The starting design was a helical minibinder of 72 residues, set against a RimJ/RimL family protein N-acetyltransferase from Actinomadura.

Target: MIKNSSRRMRLVEMTPQAMSALAAGDTATASAEAGVPLTEHFVGDGLRALWRYRAGLRETAPDRPQGRVWAVVSEPEGVVVGHGGFQAPPDDEGTIEISYSVDPAARRQGWGKVIATELLHRAADEGARTVRASVAPDNTASLAVITALGFHRTGERWDEEDGRELVFERLAHP

Starting design: QEESPEDDEEERKKVREALRELRELVKQLETADPADREKVDEQIDEAIKELIKEFGYNAEVPRKVNRILNRQ

The two are predicted to dock like this:
């Protein structure tokens, strides 16, 4: 928990119904379902198929849902500033991987750290022992965030599509 | 220290091939004539179903699918 954070926000989980609406490009229905004003950043051309994938994951493993995503809503403004989530439940070693994105208009305002901090709390609530983040070496903004949050480098991976990524981990409970 | 057993290599190969198929369909969708887009989108749906069925508990698959589909 970051004691001195002045940023306030809430997380709104995307339901399968909201995901299905996003998959159809129907931002209005998705916003009504979620109860928050989702932005066009959620329905870009490549993202509709991603939402369809996430909705499908939720249907096949409802007792261990994968692809959990939350919209991040600033308070008191009520503006969606980004999203974040878990790719899967904690694995057999108790490790969960987080990812997050800050909407372009909201960047450089400290939201990355706020979102990642909340995902750490949620990971602990999910029973994870360890939280993992994978970051491209040139993503200096994300490296700064995870370093400030006490992640340490544990390795790297190579991906033909994305190139080299640095793998960072920390305990879910400080 | 764990050696990379043949099972890990075989799974990585299967995952790579399935993701390659998805990438090709996404490229087809980007260049498809309007008349063909629904058919390609249906093929993407079927590829997504197979990825979930075959690799749904593999934690690397959602990360890689996200990268393929989130091309902004």

All structures and binding effects described here were computed, not measured.

The binder sat mainly on its second and third helices. Its Ile48, Ile52, Val65 and Leu69 covered a target helix around Ala49, Leu50 and Tyr53, and its Asn66 hydrogen-bonded to target Arg54. On one flank, binder Asp41 and Asp45 paired with target Arg52. On the other, binder Arg23, Arg63, Lys64 and Arg67 met an acidic stretch of the target running from Asp159 to Glu165. This design served as the first reference, the running best against which a trial was judged.

## Trial 1: L69V and R71L

Binder Leu69 lay against target Ala49 and Leu50, while Arg71 had no steady partner. With L69V and R71L in place, the binder was predicted to bind worse. Val69 touched target Gly46 and Leu50 but not Ala49, and Leu71 only grazed the target. Valine branches close to the backbone and may have suited this helical position less well.

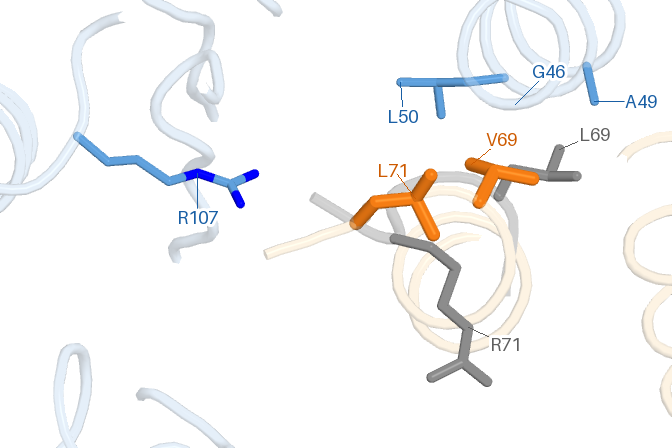
L69V and R71L near target Gly46, Ala49 and Leu50, with the old binder laid onto the new pose, old side chains in gray, new ones in orange and target residues in blue. Here and below, any dashes link polar atoms that lie close in one sampled model; the text counts only contacts that most of the models share.

## Trial 2: R16H and V65S

Binder Arg16 made no lasting target contact, and Val65 rested on target Tyr53. With R16H and V65S, predicted binding went sharply downward. No reliable pose emerged. A small polar serine would cover an aromatic ring poorly, though the histidine may also have contributed.

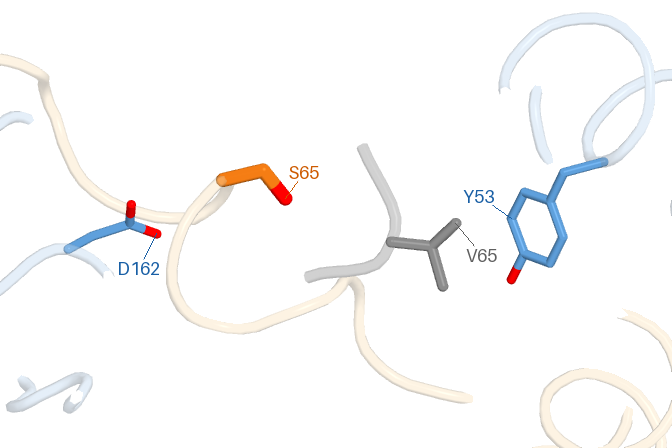
V65S laid onto the earlier design's pose, with target Tyr53 and Asp162.

## Trial 3: E2N and I44L

Binder Glu2 had no regular partner, and Ile44 just brushed target Ala49. After E2N and I44L, the binder was expected to bind tighter, and it became the reference. Leu44 settled against target Ala49, while Asn2 remained unengaged. Closer nonpolar packing was the likelier cause, although neither change was tested alone.

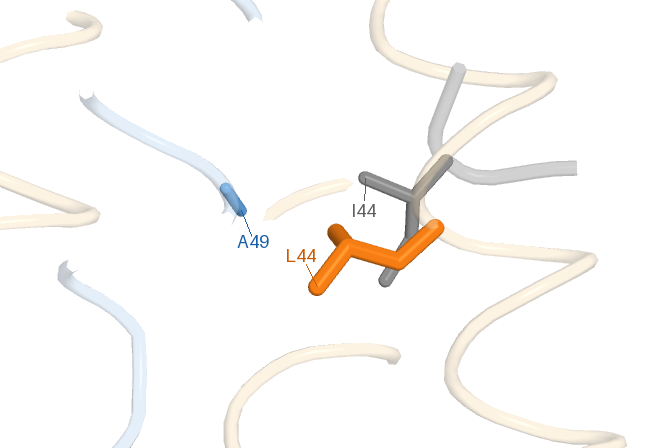
I44L beside target Ala49.

## Trial 4: D45W and L51Y

Binder Asp45 formed a salt bridge with target Arg52, and Leu51 skimmed target Tyr53. The D45W and L51Y variant bound far worse, by prediction. It could not be placed with confidence. Losing the charge pair, or having to accommodate two large rings, could have been responsible.

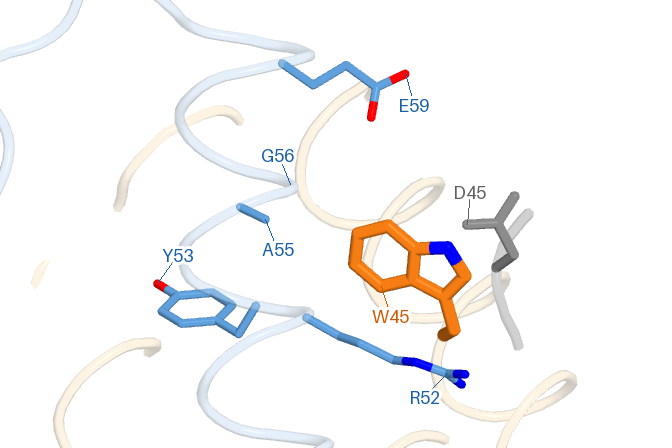
D45W among target Arg52, Tyr53 and Gly56.

## Trial 5: I48Y and R63E

Binder Ile48 pressed on target Arg52 and Tyr53, and Arg63 lay against target Arg157 despite their like charges. Following I48Y and R63E, modelled binding was greatly reduced. The complex had no dependable pose. Tyrosine may have crowded the central patch, and glutamate may have been repelled by the target's nearby acids.

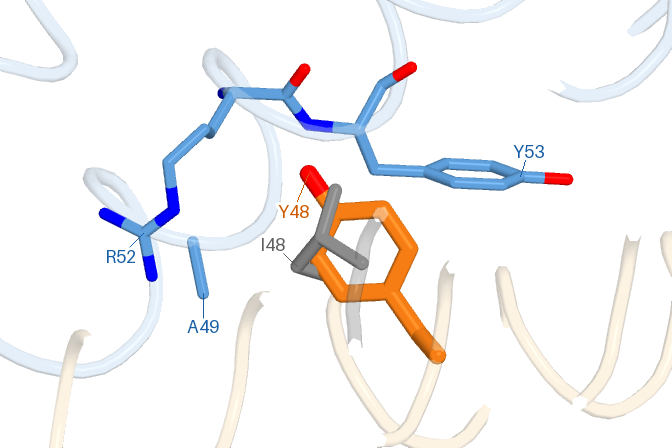
I48Y with target Ala49, Arg52 and Tyr53.

## Trial 6: I52L and R67Y

Binder Ile52 covered target Tyr53 and Gly56, while Arg67 touched target Asp162 and paired with Glu165. With I52L and R67Y in place, the binder was predicted to bind much worse. Leu52 kept its predecessor's contacts and added target Leu57, but Tyr67 found no steady partner, and the pose shifted. Removing a positive charge from beside the acidic stretch seemed the more probable cause.

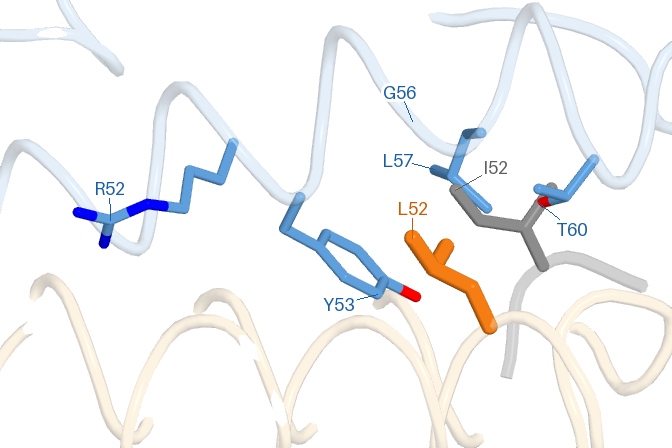
I52L with target Tyr53, Gly56 and Leu57.

## Trial 7: R63K and L69I

Binder Arg63 adjoined target Arg157, and Leu69 sat on target Ala49 and Leu50. For R63K with L69I, the computed direction of binding was steeply downward. Lys63 paired with target Glu97 but came near target Arg132, and Ile69 additionally reached target Gly46 and Leu47. Binder Asn66 lost its hydrogen bond to target Arg54, so the new contacts may have come at the expense of the overall fit.

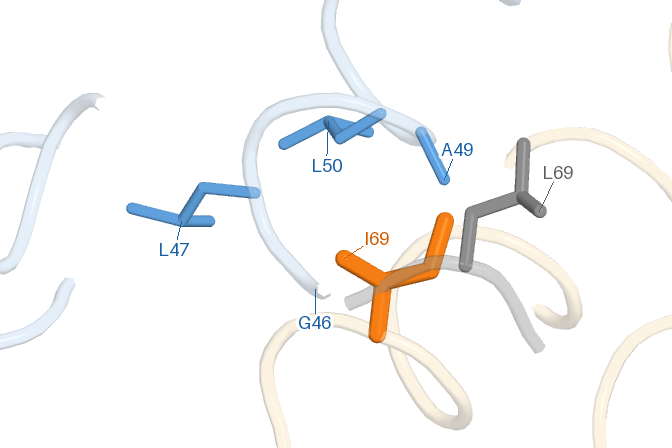
L69I with target Gly46, Leu47, Ala49 and Leu50.

## Trial 8: V61I and R63D

Binder Val61 barely reached target Tyr53, and Arg63 leaned on target Arg157. After V61I and R63D, the binder was expected to bind far more loosely. Ile61 met the tyrosine, but Asp63 lay near the like-charged target Glu97, and the bond to target Arg54 was again lost. Glutamate, lysine and aspartate at position 63 had each accompanied a large decline. Arginine's shape might therefore matter along with its charge, although every replacement came with a second change.

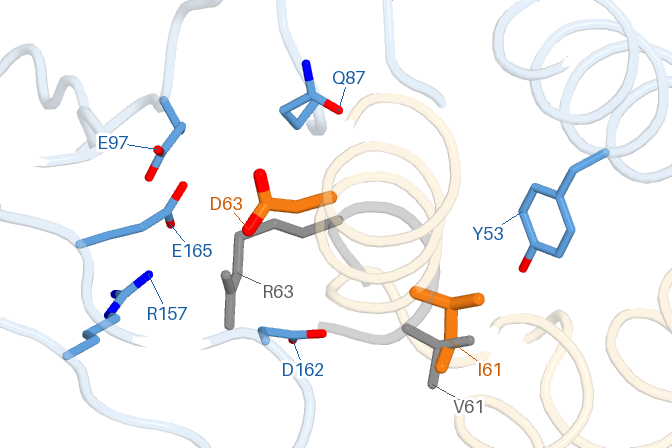
R63D and V61I with target Tyr53, Gln87, Glu97 and Arg157.

## Trial 9: D45Y and K64R

Binder Asp45 and Lys64 formed salt bridges with target Arg52 and Asp159, respectively. The D45Y and K64R variant bound much worse in the model. Its placement was unresolved. Since K64R preserved the charge, suspicion fell mainly on this second exchange of Asp45 for an aromatic residue.

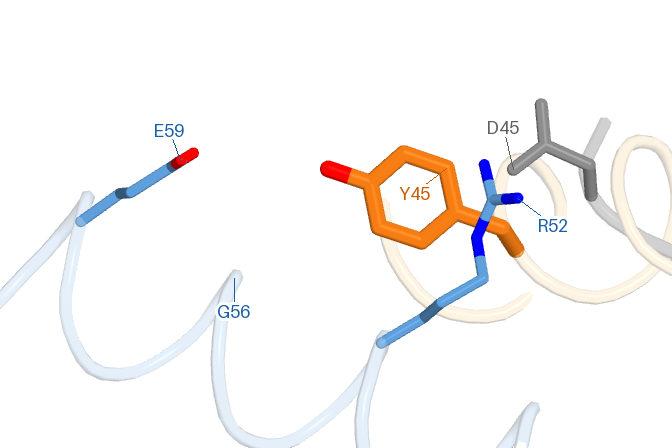
D45Y near target Arg52, Gly56 and Glu59.

## Trial 10: D45E and L69I

Binder Asp45 paired with target Arg52, and Leu69 covered target Ala49 and Leu50. Following D45E and L69I, predicted binding was strongly reduced. Glu45 hardly touched the arginine, Ile69 added target Gly46, and the bond to target Arg54 disappeared, as in the earlier L69I variant. Position 45 may have needed aspartate's short reach as well as its charge, or isoleucine may have disturbed the third helix.

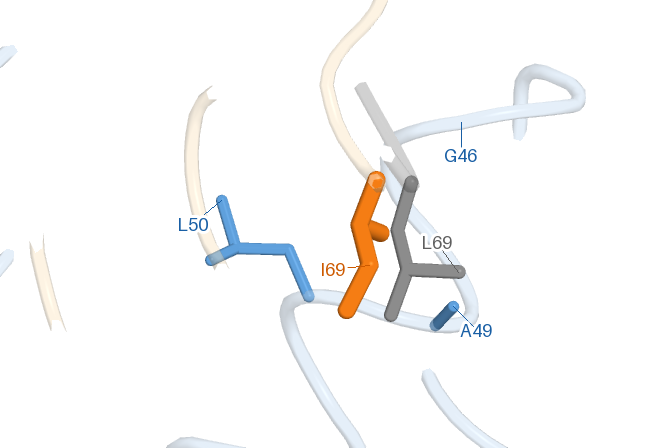
L69I with target Gly46, Ala49 and Leu50.

## Trial 11: P62A

Binder Pro62, early in the third helix, rested on target Leu57. With P62A in place, the binder was predicted to bind better, and it became the reference. Ala62 only brushed the target, but binder Ile52 now reached target Leu57 and binder Leu69 reached target Tyr53. Alanine favors helices and restores the backbone NH that proline lacks, which perhaps let these residues seat better.

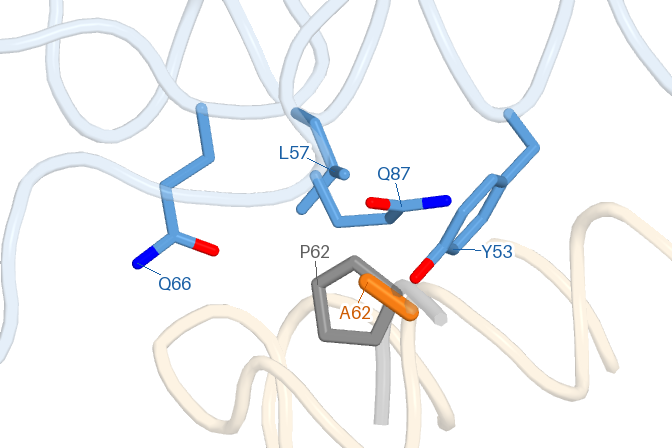
P62A with target Tyr53, Leu57, Gln66 and Gln87.

## Trial 12: R67K and R71Q

Binder Arg67 bridged to target Asp162 and Glu165, and Arg71 grazed target Leu47. With R67K and R71Q, predicted binding moved upward, making this the new reference. Lys67 kept both salt bridges and added one to target Asp159, while Gln71 lightly touched target Glu161. Lysine's compact charged tip may have nestled better among the acids, though its effect was not separated from that of R71Q.

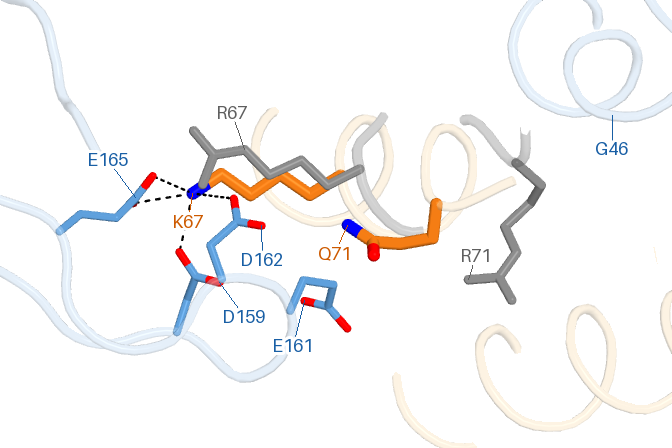
R67K and R71Q with target Asp159, Glu161, Asp162 and Glu165.

## Trial 13: D41T and G56P

Binder Asp41 paired with target Arg52, and the binder's loop residue Gly56 skimmed target Leu57 and Gln66. After D41T and G56P, the binder was expected to bind more loosely. Thr41 had no lasting partner, and Pro56 touched as lightly as the glycine had. The missing salt bridge or a stiffened loop could explain the decline.

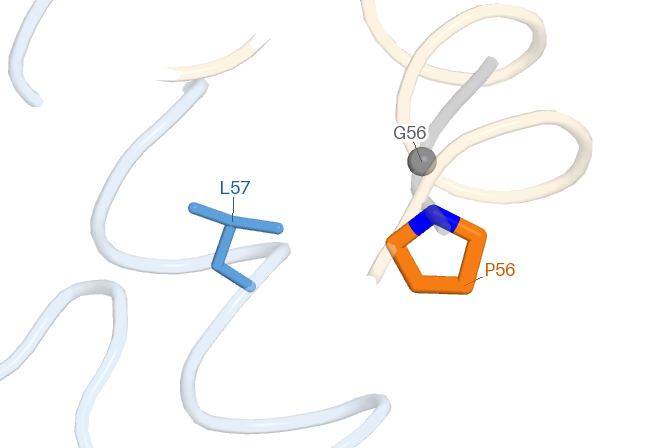
G56P near target Leu57.

## Trial 14: N70G

Binder Asn70 lay on target Leu50. The N70G variant bound worse, according to the prediction. Gly70 scarcely touched target Leu47 and Leu50, and binder Lys67 lost some of its packing against the acidic loop. Glycine probably both uncovered the target leucine and loosened the end of the helix.

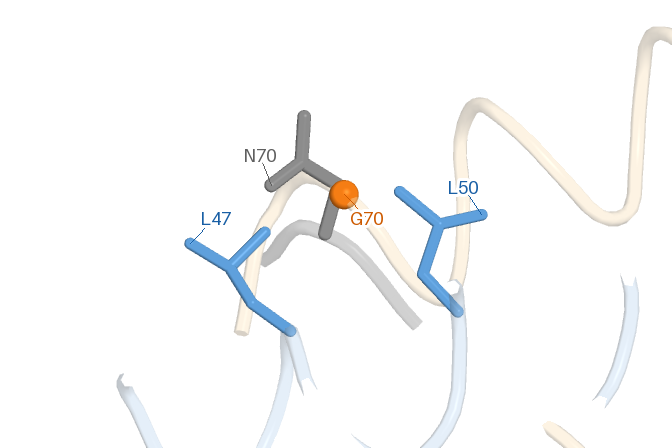
N70G with target Leu47 and Leu50.

## Trial 15: Y57I

Binder Tyr57, in the loop before the third helix, made a backbone hydrogen bond to target Gln66. Following Y57I, computed binding was greatly reduced. Ile57 contacted target Ala61 and Gln66, but the hydrogen bond was gone. Because that bond used the backbone, isoleucine may have acted indirectly, by altering the loop's shape.

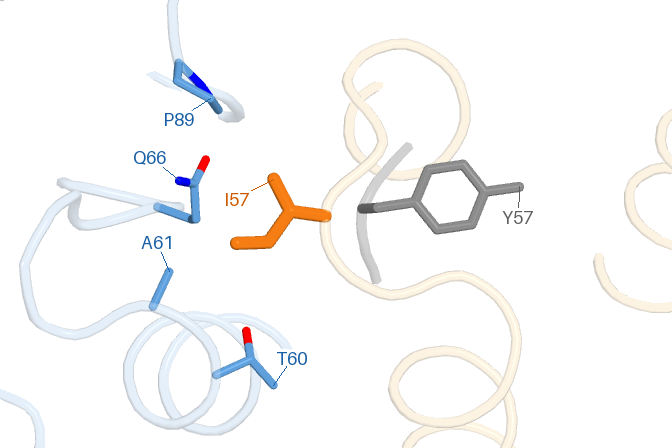
Y57I with target Thr60, Ala61, Gln66 and Pro89.

## Trial 16: E3R and V61A

Binder Glu3 had no steady partner, and Val61 lightly touched target Tyr53. With E3R and V61A in place, the binder was predicted to bind worse. Neither new residue engaged the target, and binder Asn66 lost hold of target Leu50 and Arg54. Valine may have helped position the third helix, but the contacts did not establish a cause.

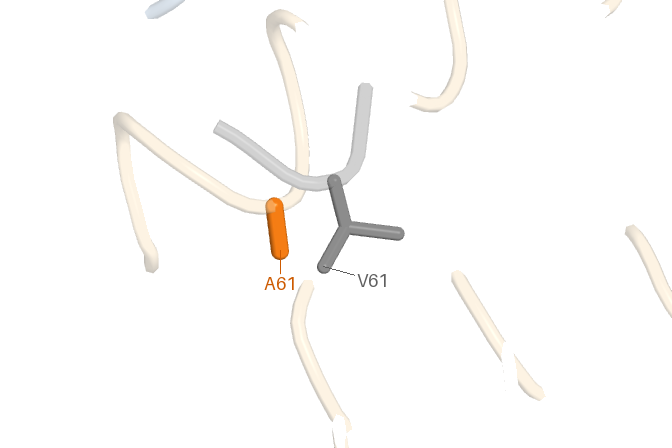
V61A, with no target residue close enough to be drawn.

## Trial 17: V26M and A59S

Binder Val26 made no regular target contact, and Ala59 brushed target Gln66 and Ala88. For V26M with A59S, predicted binding showed no clear movement, and the reference stayed. Met26 remained unengaged and Ser59 just grazed target Ala88, consistent with both positions being peripheral.

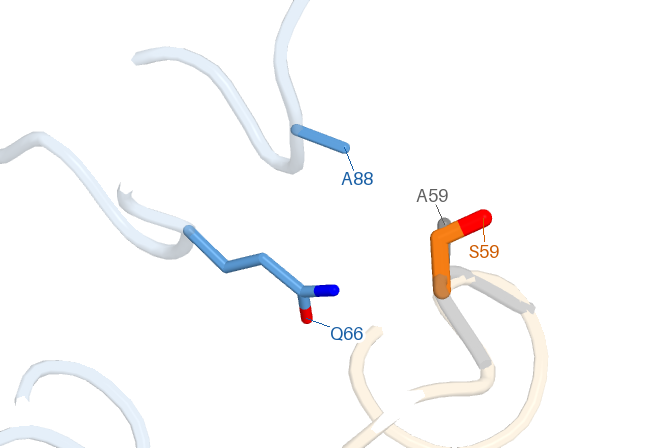
A59S near target Gln66 and Ala88.

## The final design and what the target wanted

The best design was the reference from trial 12, carrying E2N, I44L, P62A, R67K and R71Q. It was predicted to bind far better than the start, with a confidently modelled interface.

Final design: QNESPEDDEEERKKVREALRELRELVKQLETADPADREKVDEQLDEAIKELIKEFGYNAEVARKVNKILNQQ

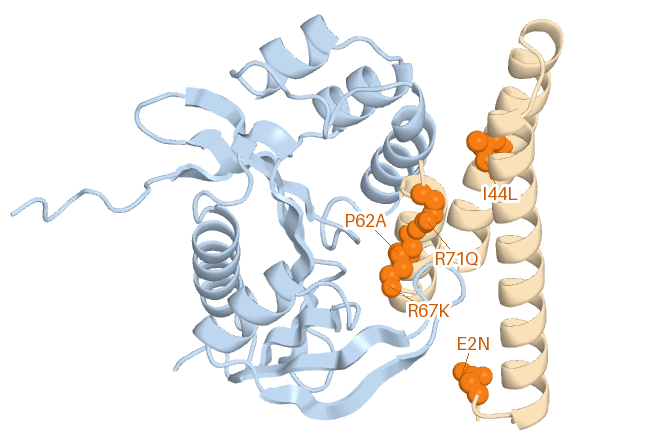
The whole final complex, with the target in pale blue, the binder in pale orange and side chains that differ from the start as orange spheres.

The predictions favored an aliphatic center, with binder Leu44, Ile48, Ile52, Val65 and Leu69 covering target Ala49, Leu50, Tyr53 and Leu57. Around it, they favored binder Asn66 bonding to target Arg54, Asn70 covering target Leu50, and Tyr57 with its backbone bonded to target Gln66. Alanine was preferred to proline at binder position 62.

The flanks called for opposite charges: binder Asp41 and Asp45 toward target Arg52, and binder Arg23, Arg63 and Lys67 toward the target's acidic stretch. Even replacements that kept the charge at positions 45 and 63 accompanied predicted losses.

The clearest things to avoid, each tested alone, were isoleucine at binder position 57 and glycine at 70. Paired changes also argued, less directly, against aromatic rings at 45, 48 and 67, serine at 65, acids at 63, and valine or isoleucine at 69.